Mutations in a nanobody modelled against a bacterial Crp/Fnr family regulator

The starting design was a 120-residue nanobody (VHH) that sat against a bacterial Crp/Fnr family transcriptional regulator, making contact chiefly through CDR3. All structures and binding effects described here were computed, not measured in the laboratory.

Target sequence: MPPNPSPEPPDHETDRSPQRPFLSPQEREAINRGRWFAALTPSLRHDIFRLGRVTRYTHGQLIVEQGELAQDWFSCASGAIRFRRTTPSGKQVTLAYVEPGIWVGEAEVLHRGPNTYDAHAHGPTTVLSVAEGVFRQLLRQHPEFGEALLTLQARRMRYLYWMMEDMATLPLRARLAKQLLHVLRRFGERAAVPGQRGPIGLSLVQDELAQLLGGSRQRINVELKWMEREGIIGIHQRNIVVYQQDQLEALAQQEGPDGRS

Starting design: QWQLVESGGGLVQAGGSLRLSCTASGFSVRVYVMAWYRQTAGNEREWVAFINSRGGLQYAKSVKGRFTISRDNAKNTVYLQMNSLKPEDTAVYYCATIDPYDFINEHDHWGQGTPVTVSS

Modelled complex:
Amino acid sequence: MPPNPSPEPPDHETDRSPQRPFLSPQEREAINRGRWFAALTPSLRHDIFRLGRVTRYTHGQLIVEQGELAQDWFSCASGAIRFRRTTPSGKQVTLAYVEPGIWVGEAEVLHRGPNTYDAHAHGPTTVLSVAEGVFRQLLRQHPEFGEALLTLQARRMRYLYWMMEDMATLPLRARLAKQLLHVLRRFGERAAVPGQRGPIGLSLVQDELAQLLGGSRQRINVELKWMEREGIIGIHQRNIVVYQQDQLEALAQQEGPDGRS
Amino acid sequence: QWQLVESGGGLVQAGGSLRLSCTASGFSVRVYVMAWYRQTAGNEREWVAFINSRGGLQYAKSVKGRFTISRDNAKNTVYLQMNSLKPEDTAVYYCATIDPYDFINEHDHWGQGTPVTVSS
Repeated sequence: MPPNPSPEPPDHETDRSPQRPFLSPQEREAINRGRWFAALTPSLRHDIFRLGRVTRYTHGQLIVEQGELAQDWFSCASGAIRFRRTTPSGKQVTLAYVEPGIWVGEAEVLHRGPNTYDAHAHGPTTVLSVAEGVFRQLLRQHPEFGEALLTLQARRMRYLYWMMEDMATLPLRARLAKQLLHVLRRFGERAAVPGQRGPIGLSLVQDELAQLLGGSRQRINVELKWMEREGIIGIHQRNIVVYQQDQLEALAQQEGPDGRS
Repeated sequence: QWQLVESGGGLVQAGGSLRLSCTASGFSVRVYVMAWYRQTAGNEREWVAFINSRGGLQYAKSVKGRFTISRDNAKNTVYLQMNSLKPEDTAVYYCATIDPYDFINEHDHWGQGTPVTVSS
């Protein structure tokens, strides 16, 4: 006997984001704005979107677990992805925050080895993932893909060498100033409010700054307090406000009120 | 509001010289790696020169000895002095900033470019 066709009134659940199988227009645009991705051929970009899988995460959810077999090549479409490594001694080191339009995971997929990092959602985050089998299919079908990946890795390696030089040759105050300037440059552009001395739209806690810079929490606190006393920054709950960008720049060059050139 | 503006391009005879300028606003050129790239029609942008935040210099092999990158912190400007120009130096020249502290992401800022034509 066929079921009674009584209509159930649709409610507003048709707009539930966690159950959408596709990227929103904004998420798709964020991936398309990635400079590396935008330089790929149109057919390769089309296949990546067509064959990829969309997953949405809440803050702190695990995306990739260190030590597990790498399975996906992936990009942030919205939010941010925090890359963190746990050393053999148990110390946690933040390696990077991956922003929308940026692709990662290819080195681990190509190597067919364990993941070298944990990846967690930082805030609500959308990820476009390409499974290893699909990734290798794309490598075979699009001759330009392999060279594009090599170019991406070569650029990242060069930047890493410059960062390592700073870690080997600069005092903590200068490195902290550079890290704060990095945050201002990135998030100041996204939250650009003319004339604003207010918060950079990044909630960094002192422990996370220590992890990012490889210094102890105590040493980071000493430097942040000194900068606050000098009027260069303000610390408000979980936010750092930069009052004097020019002085922060001077510290990055080992100049300014307490620096030496 | 972070901007880079190139200037100083133009037409020059082979063997001649040009000085390109790249003026930044919204940030200081002294804290970042600053770079010149160039692009010919139908090709990818190619690296020409870097000046890092500590004053270290690097040049592409094709321009080493002929081109000099420099920085004037007071004017917030990076220069590319191009000497002994050759027809193969014909390109649109771009200034860029590079921030290695987030090596994963794309933090490059680029100018609109300044065209250089070297006639034989």

Numbering is sequential along each chain and follows no antibody scheme. CDR3 lay across target helices bearing Tyr159, Trp162, His182 and Arg185, and reached the strand at Ala96. CDR1 met target Leu181, Glu249 and Gln253, while CDR2 touched Trp162, Thr169 and Lys178. Each design was made from, and compared with, the best one so far, termed the template.

Design 1. For F103W, the prediction was better binding. In CDR3, Phe103 had rested on target Tyr159 and Leu160. Tryptophan kept these contacts, added Leu95, Ala96, Arg156 and Met163, and hydrogen-bonded to the Leu95 backbone. The larger ring probably filled the space between helix and strand more completely. The mutation was carried forward.

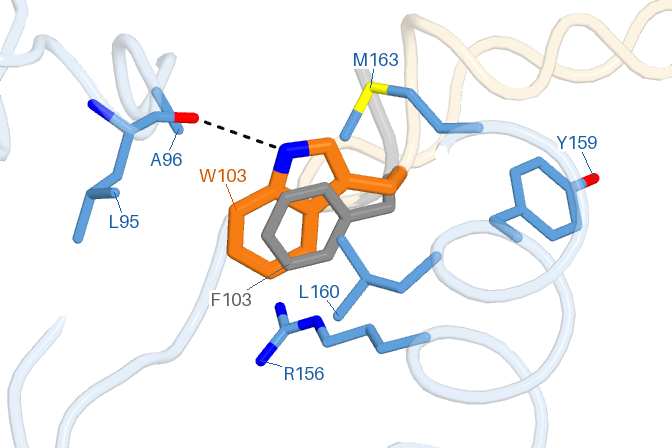
F103W, with the old side chain gray, the new one orange, and target residues including Leu95, Tyr159 and Met163 blue. Each close-up shows one of several predicted models, with close polar atoms joined by dashes; only those that persist from model to model count as bonds in the text.

Design 2. Given D102Y, binding was expected to be greatly diminished. Asp102 in CDR3 had lain against target His182. The mutant could not be placed reliably on the target, so no new contacts were available to explain the loss. The template was retained.

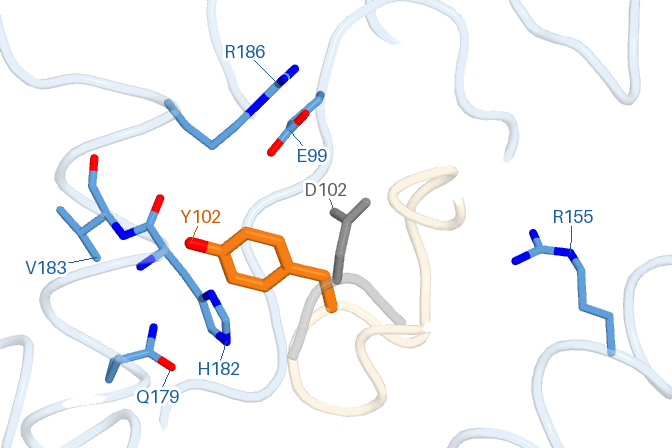
D102Y with target Glu99, His182 and Arg186.

Design 3. Following N52T, the nanobody was predicted to bind more strongly. Asn52 in CDR2 had made no consistent contact, whereas threonine settled against target Trp162, although binder Ile98 lost its contact with that ring. The threonine methyl group plausibly suited the aromatic surface better than a polar amide. The template now carried F103W and N52T.

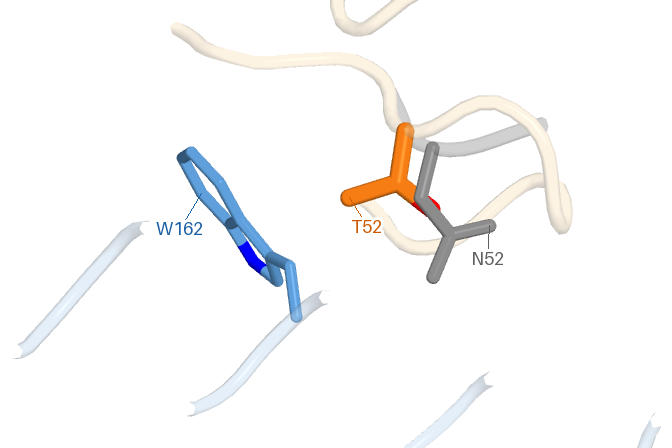
N52T with target Trp162.

Design 4. With V31R, predicted binding moved sharply downward. Val31 in CDR1 had been seated against target Leu181 and Glu249, and no dependable binding arrangement emerged for the mutant. A long, charged side chain may have been hard to accommodate where a compact, nonpolar one had sat. The mutation was discarded.

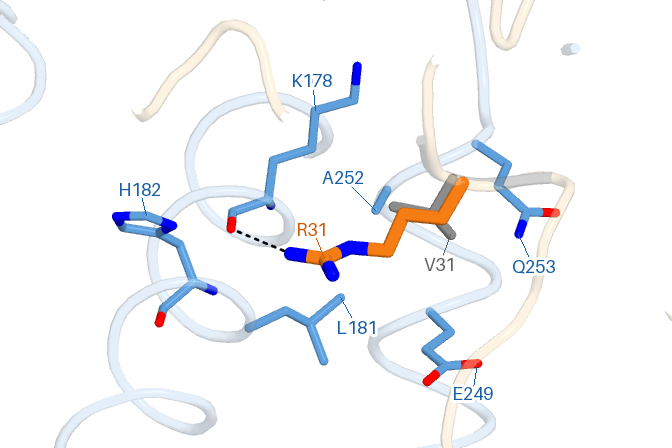
V31R with target Lys178, Leu181 and Glu249.

Design 5. Carrying H107S, the nanobody was predicted to bind much as the template did. His107 in CDR3 had touched and hydrogen-bonded to target Glu99, while serine only grazed Arg185 and Arg186. The histidine's bond apparently added little, as is common for polar contacts that compete with water. His107 was kept.

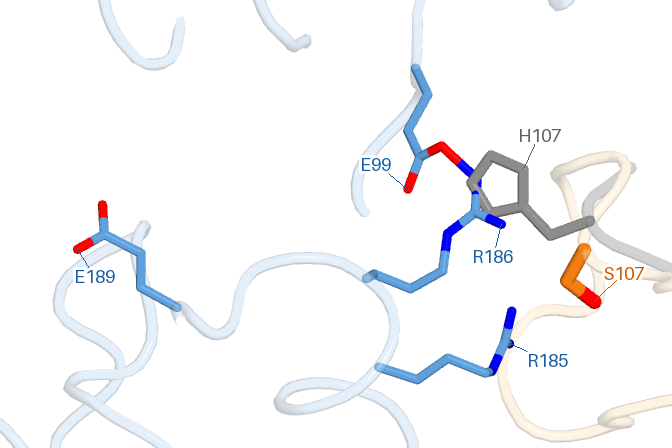
H107S with target Glu99, Arg185 and Arg186.

Design 6. The V31F variant was expected to bind far more weakly than the template. Phenylalanine still touched target Leu181 and reached Lys178 and Ala252, but left Glu249. Binder Gly26 and Ser28 also lost their backbone hydrogen bonds to target Gln245 and Glu249, suggesting that the bulky ring displaced CDR1 from that helix. The template stood.

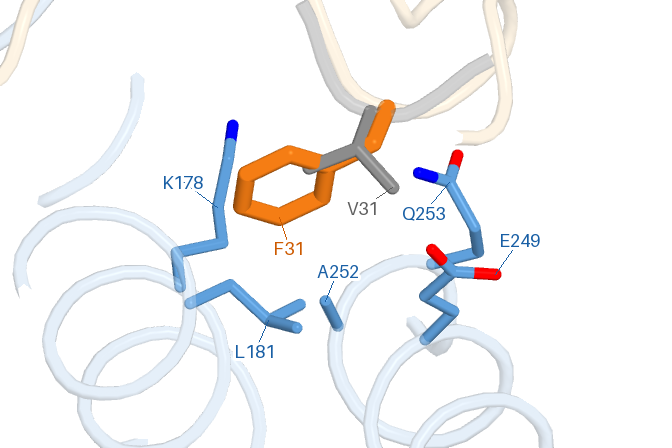
V31F with target Lys178, Leu181, Glu249 and Ala252.

Design 7. For R30K with D102Y, the prediction was much worse binding. Lys30 in CDR1 preserved the arginine's contacts with target Gln253. Tyr102 lay against target His182 and Arg186 and removed the close approach of like charges between binder Asp102 and target Glu99, so the contacts did not explain the decline. D102Y was the likelier cause, having also fared badly alone. Neither mutation was kept.

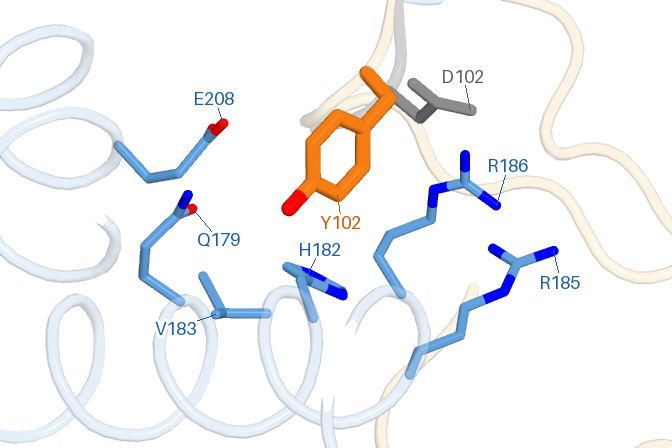
D102Y with target His182, Arg185 and Arg186.

Design 8. Given Y101W, modelled binding was essentially unaltered. In CDR3, tryptophan retained the tyrosine's hydrogen bond to target Asp166 and gained Met167, Arg175 and Leu213, but gave up Gln179 and His182. Binder Trp103 also lost target Met163. Gains and losses may have cancelled, and the template was unchanged.

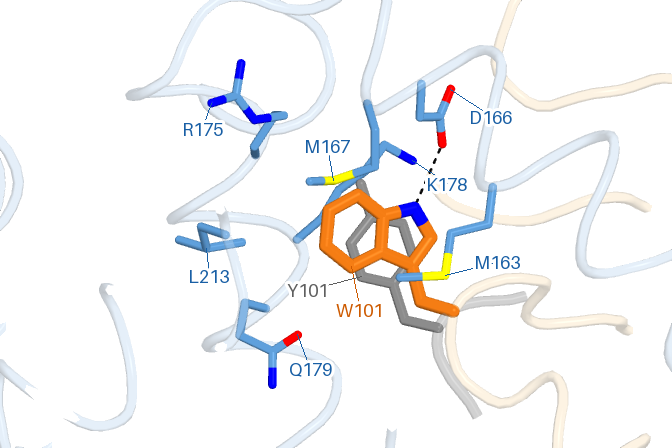
Y101W with target Asp166, Met167, Arg175 and Leu213.

Design 9. Following I104L, the nanobody was predicted to bind about as strongly as before. Like isoleucine, leucine at this CDR3 position covered the target strand residues Ala96, Val98 and Val104 and made a backbone hydrogen bond to Arg156. It exchanged packing against Phe83 for packing against Arg156. This hydrophobic patch seemed to accept either aliphatic shape, and Ile104 remained.

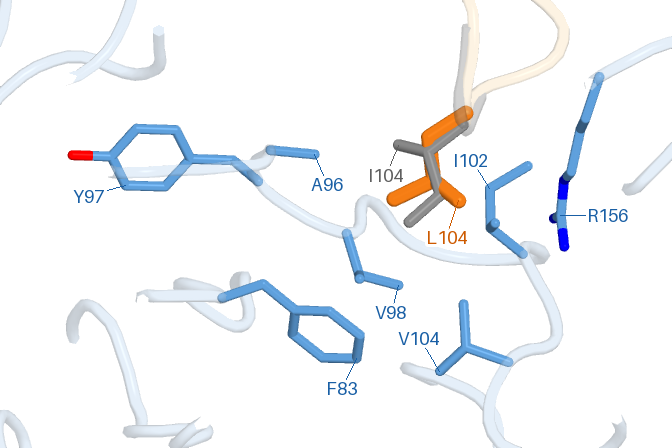
I104L with target Phe83, Ala96, Val98, Val104 and Arg156.

Design 10. With N105D, predicted binding moved downward. Asn105 in CDR3 had hydrogen-bonded to the backbone of target Tyr97 and Glu99. Aspartate, which lacks the amide's hydrogen-bond donor, lost those bonds and placed a negative charge near Glu99. A new salt bridge to target Arg186 apparently did not compensate, and the mutation was dropped.

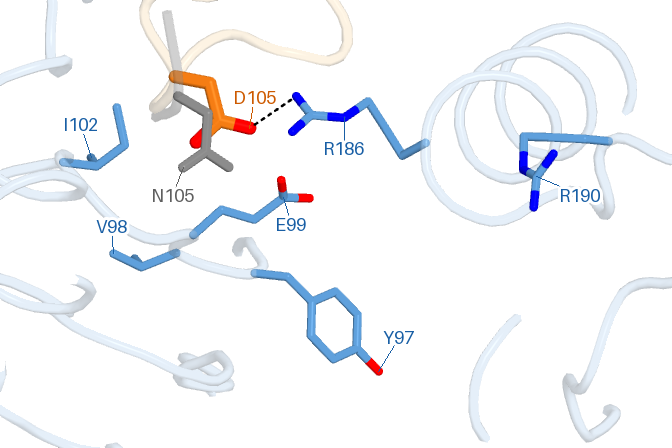
N105D with target Tyr97, Glu99 and Arg186.

Design 11. Carrying W103I and I104F, the nanobody was predicted to be a weaker binder than the template. Ile103 lost the tryptophan's contacts with target Ala96 and Tyr159, and Phe104 lost the isoleucine's contacts with target Phe83, Val98 and Val104. Reversing the aromatic and aliphatic positions probably loosened the fit, though neither mutation was tested alone. Both were set aside.

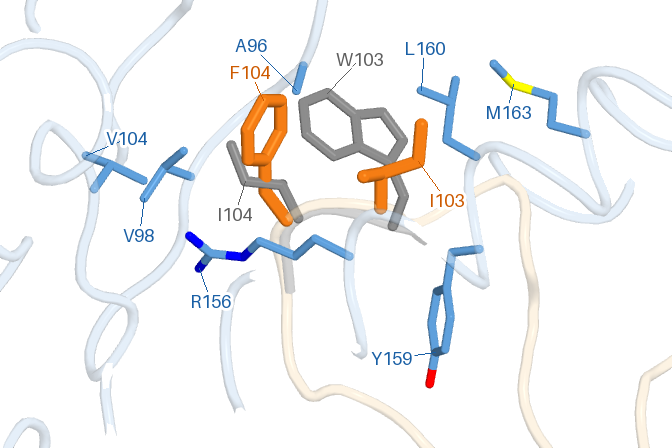
W103I and I104F with target Ala96, Val98, Val104 and Tyr159.

Design 12. The Y101I variant was expected to bind about as tightly as the template. Isoleucine stayed against target Lys178, Gln179 and His182 but lost Met163 and the hydrogen bonds to Asp166 and His182. Neither an aromatic ring nor those bonds therefore appeared essential. The template kept Tyr101.

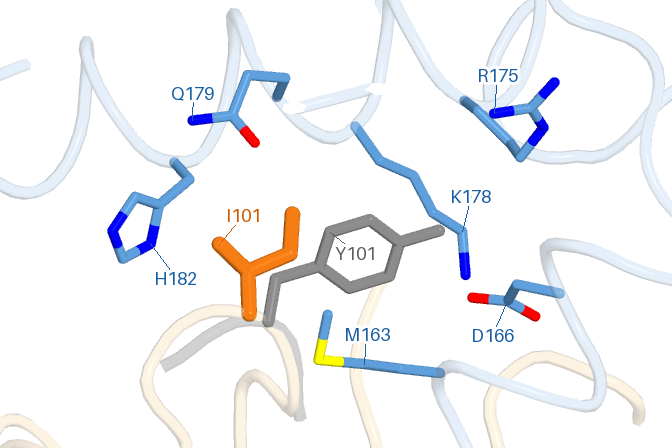
Y101I with target Asp166, Lys178, Gln179 and His182.

Design 13. For V31L with S53T, the prediction was far worse binding. Leu31 kept target Glu249 but exchanged Leu181 for Gln253, and the backbone hydrogen bonds of binder Gly26 and Ser28 disappeared, as with V31F. In CDR2, Thr53 lost the serine's hydrogen bond to target Lys178. Either change could have contributed, and neither was kept.

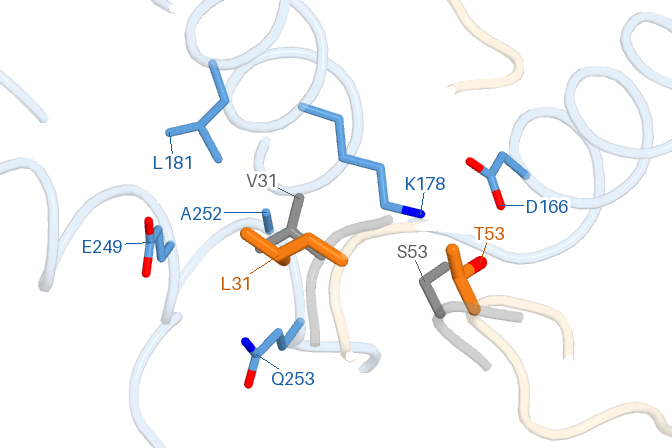
V31L and S53T with target Lys178, Leu181, Glu249 and Gln253.

Design 14. Given W103P, binding was expected to be diminished. Proline held target Arg156, Tyr159 and Leu160 but did not reach Ala96 or Met163, and binder Gly26 and Ser28 again lost their contacts. The small ring probably underfilled the site and may have constrained the CDR3 backbone. Trp103 was retained.

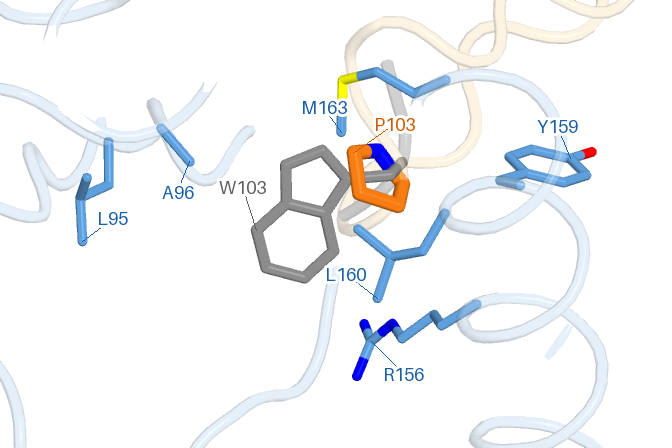
W103P with target Ala96, Tyr159, Leu160 and Met163.

Design 15. Following F27M and D102H, the nanobody was predicted to bind much more weakly. Phe27 in CDR1 had only brushed target Gln245 and Glu249. Methionine made no lasting contact, and the flanking backbone hydrogen bonds to those residues were lost. His102 still touched target His182 but lacked the aspartate's negative charge. The result resembled the other replacements of Asp102, although an effect of F27M could not be excluded. The template stood.

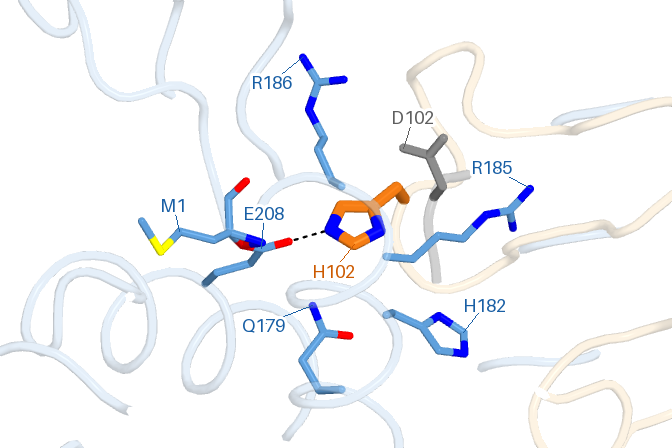
D102H with target Gln179, His182 and Arg186.

Design 16. With R30G and Y101W, predicted binding moved upward. Gly30 gave up the arginine's packing and backbone hydrogen bond at target Gln253, which binder Val31 now touched. Trp101 made the same contacts as in design 8, and binder Pro100 gained target Met163. Because Y101W alone had been neutral, the gain appeared to require R30G, by itself or in combination. Glycine may have let CDR1 settle more comfortably. Both mutations were carried forward.

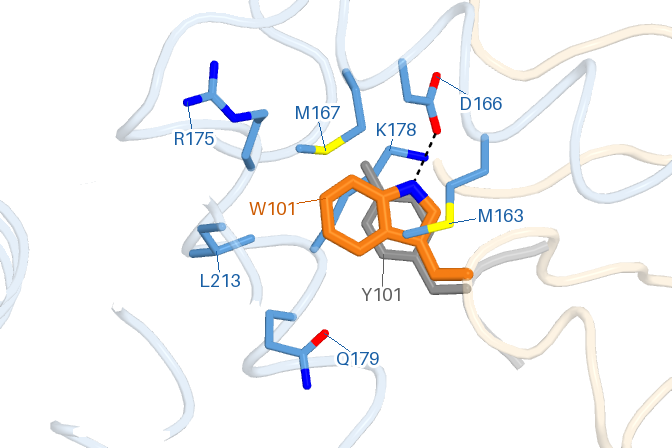
Y101W with target Met163, Asp166, Lys178 and Leu213.

Design 16, combining R30G, N52T, Y101W and F103W, ranked highest in the series. It was predicted to bind far better than the starting design, and its interface was modelled with confidence.

Final design: QWQLVESGGGLVQAGGSLRLSCTASGFSVGVYVMAWYRQTAGNEREWVAFITSRGGLQYAKSVKGRFTISRDNAKNTVYLQMNSLKPEDTAVYYCATIDPWDWINEHDHWGQGTPVTVSS

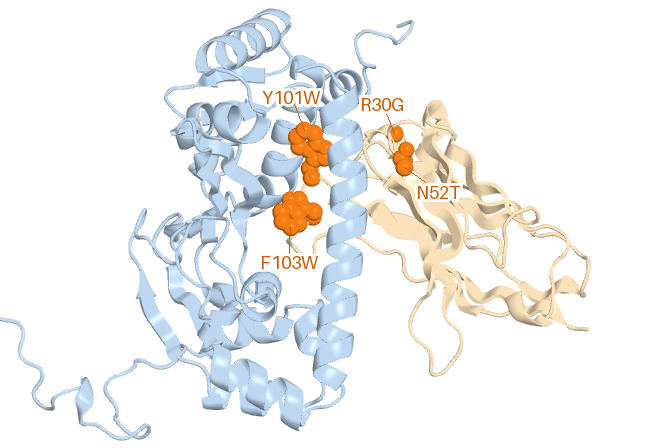
The final complex, with the target pale blue, the binder pale orange and side chains that differ from the start as orange spheres.

Against this target, the predictions favored an interface carried by CDR3. They preferred a large aromatic residue, tryptophan, at binder position 103 between target Ala96 and the Tyr159 helix, and isoleucine or leucine at 104 on the hydrophobic strands. Asparagine at 105 supplied a neutral amide for the target backbone. Aspartate was preferred at 102, perhaps because it suited the surroundings of target His182 and Arg186, forming a salt bridge with the latter in the final model. Position 101 accepted tyrosine, tryptophan or isoleucine, and 107 accepted histidine or serine.

Outside CDR3, the predictions favored a compact valine at binder position 31, threonine at 52 against target Trp162, and glycine at 30, at least alongside Trp101. They argued against larger side chains at 31, aromatic replacements for Asp102, smaller residues at 103 and a negative charge at 105. Designs that lost the CDR1 backbone hydrogen bonds to target Gln245 and Glu249 were consistently predicted to bind more weakly.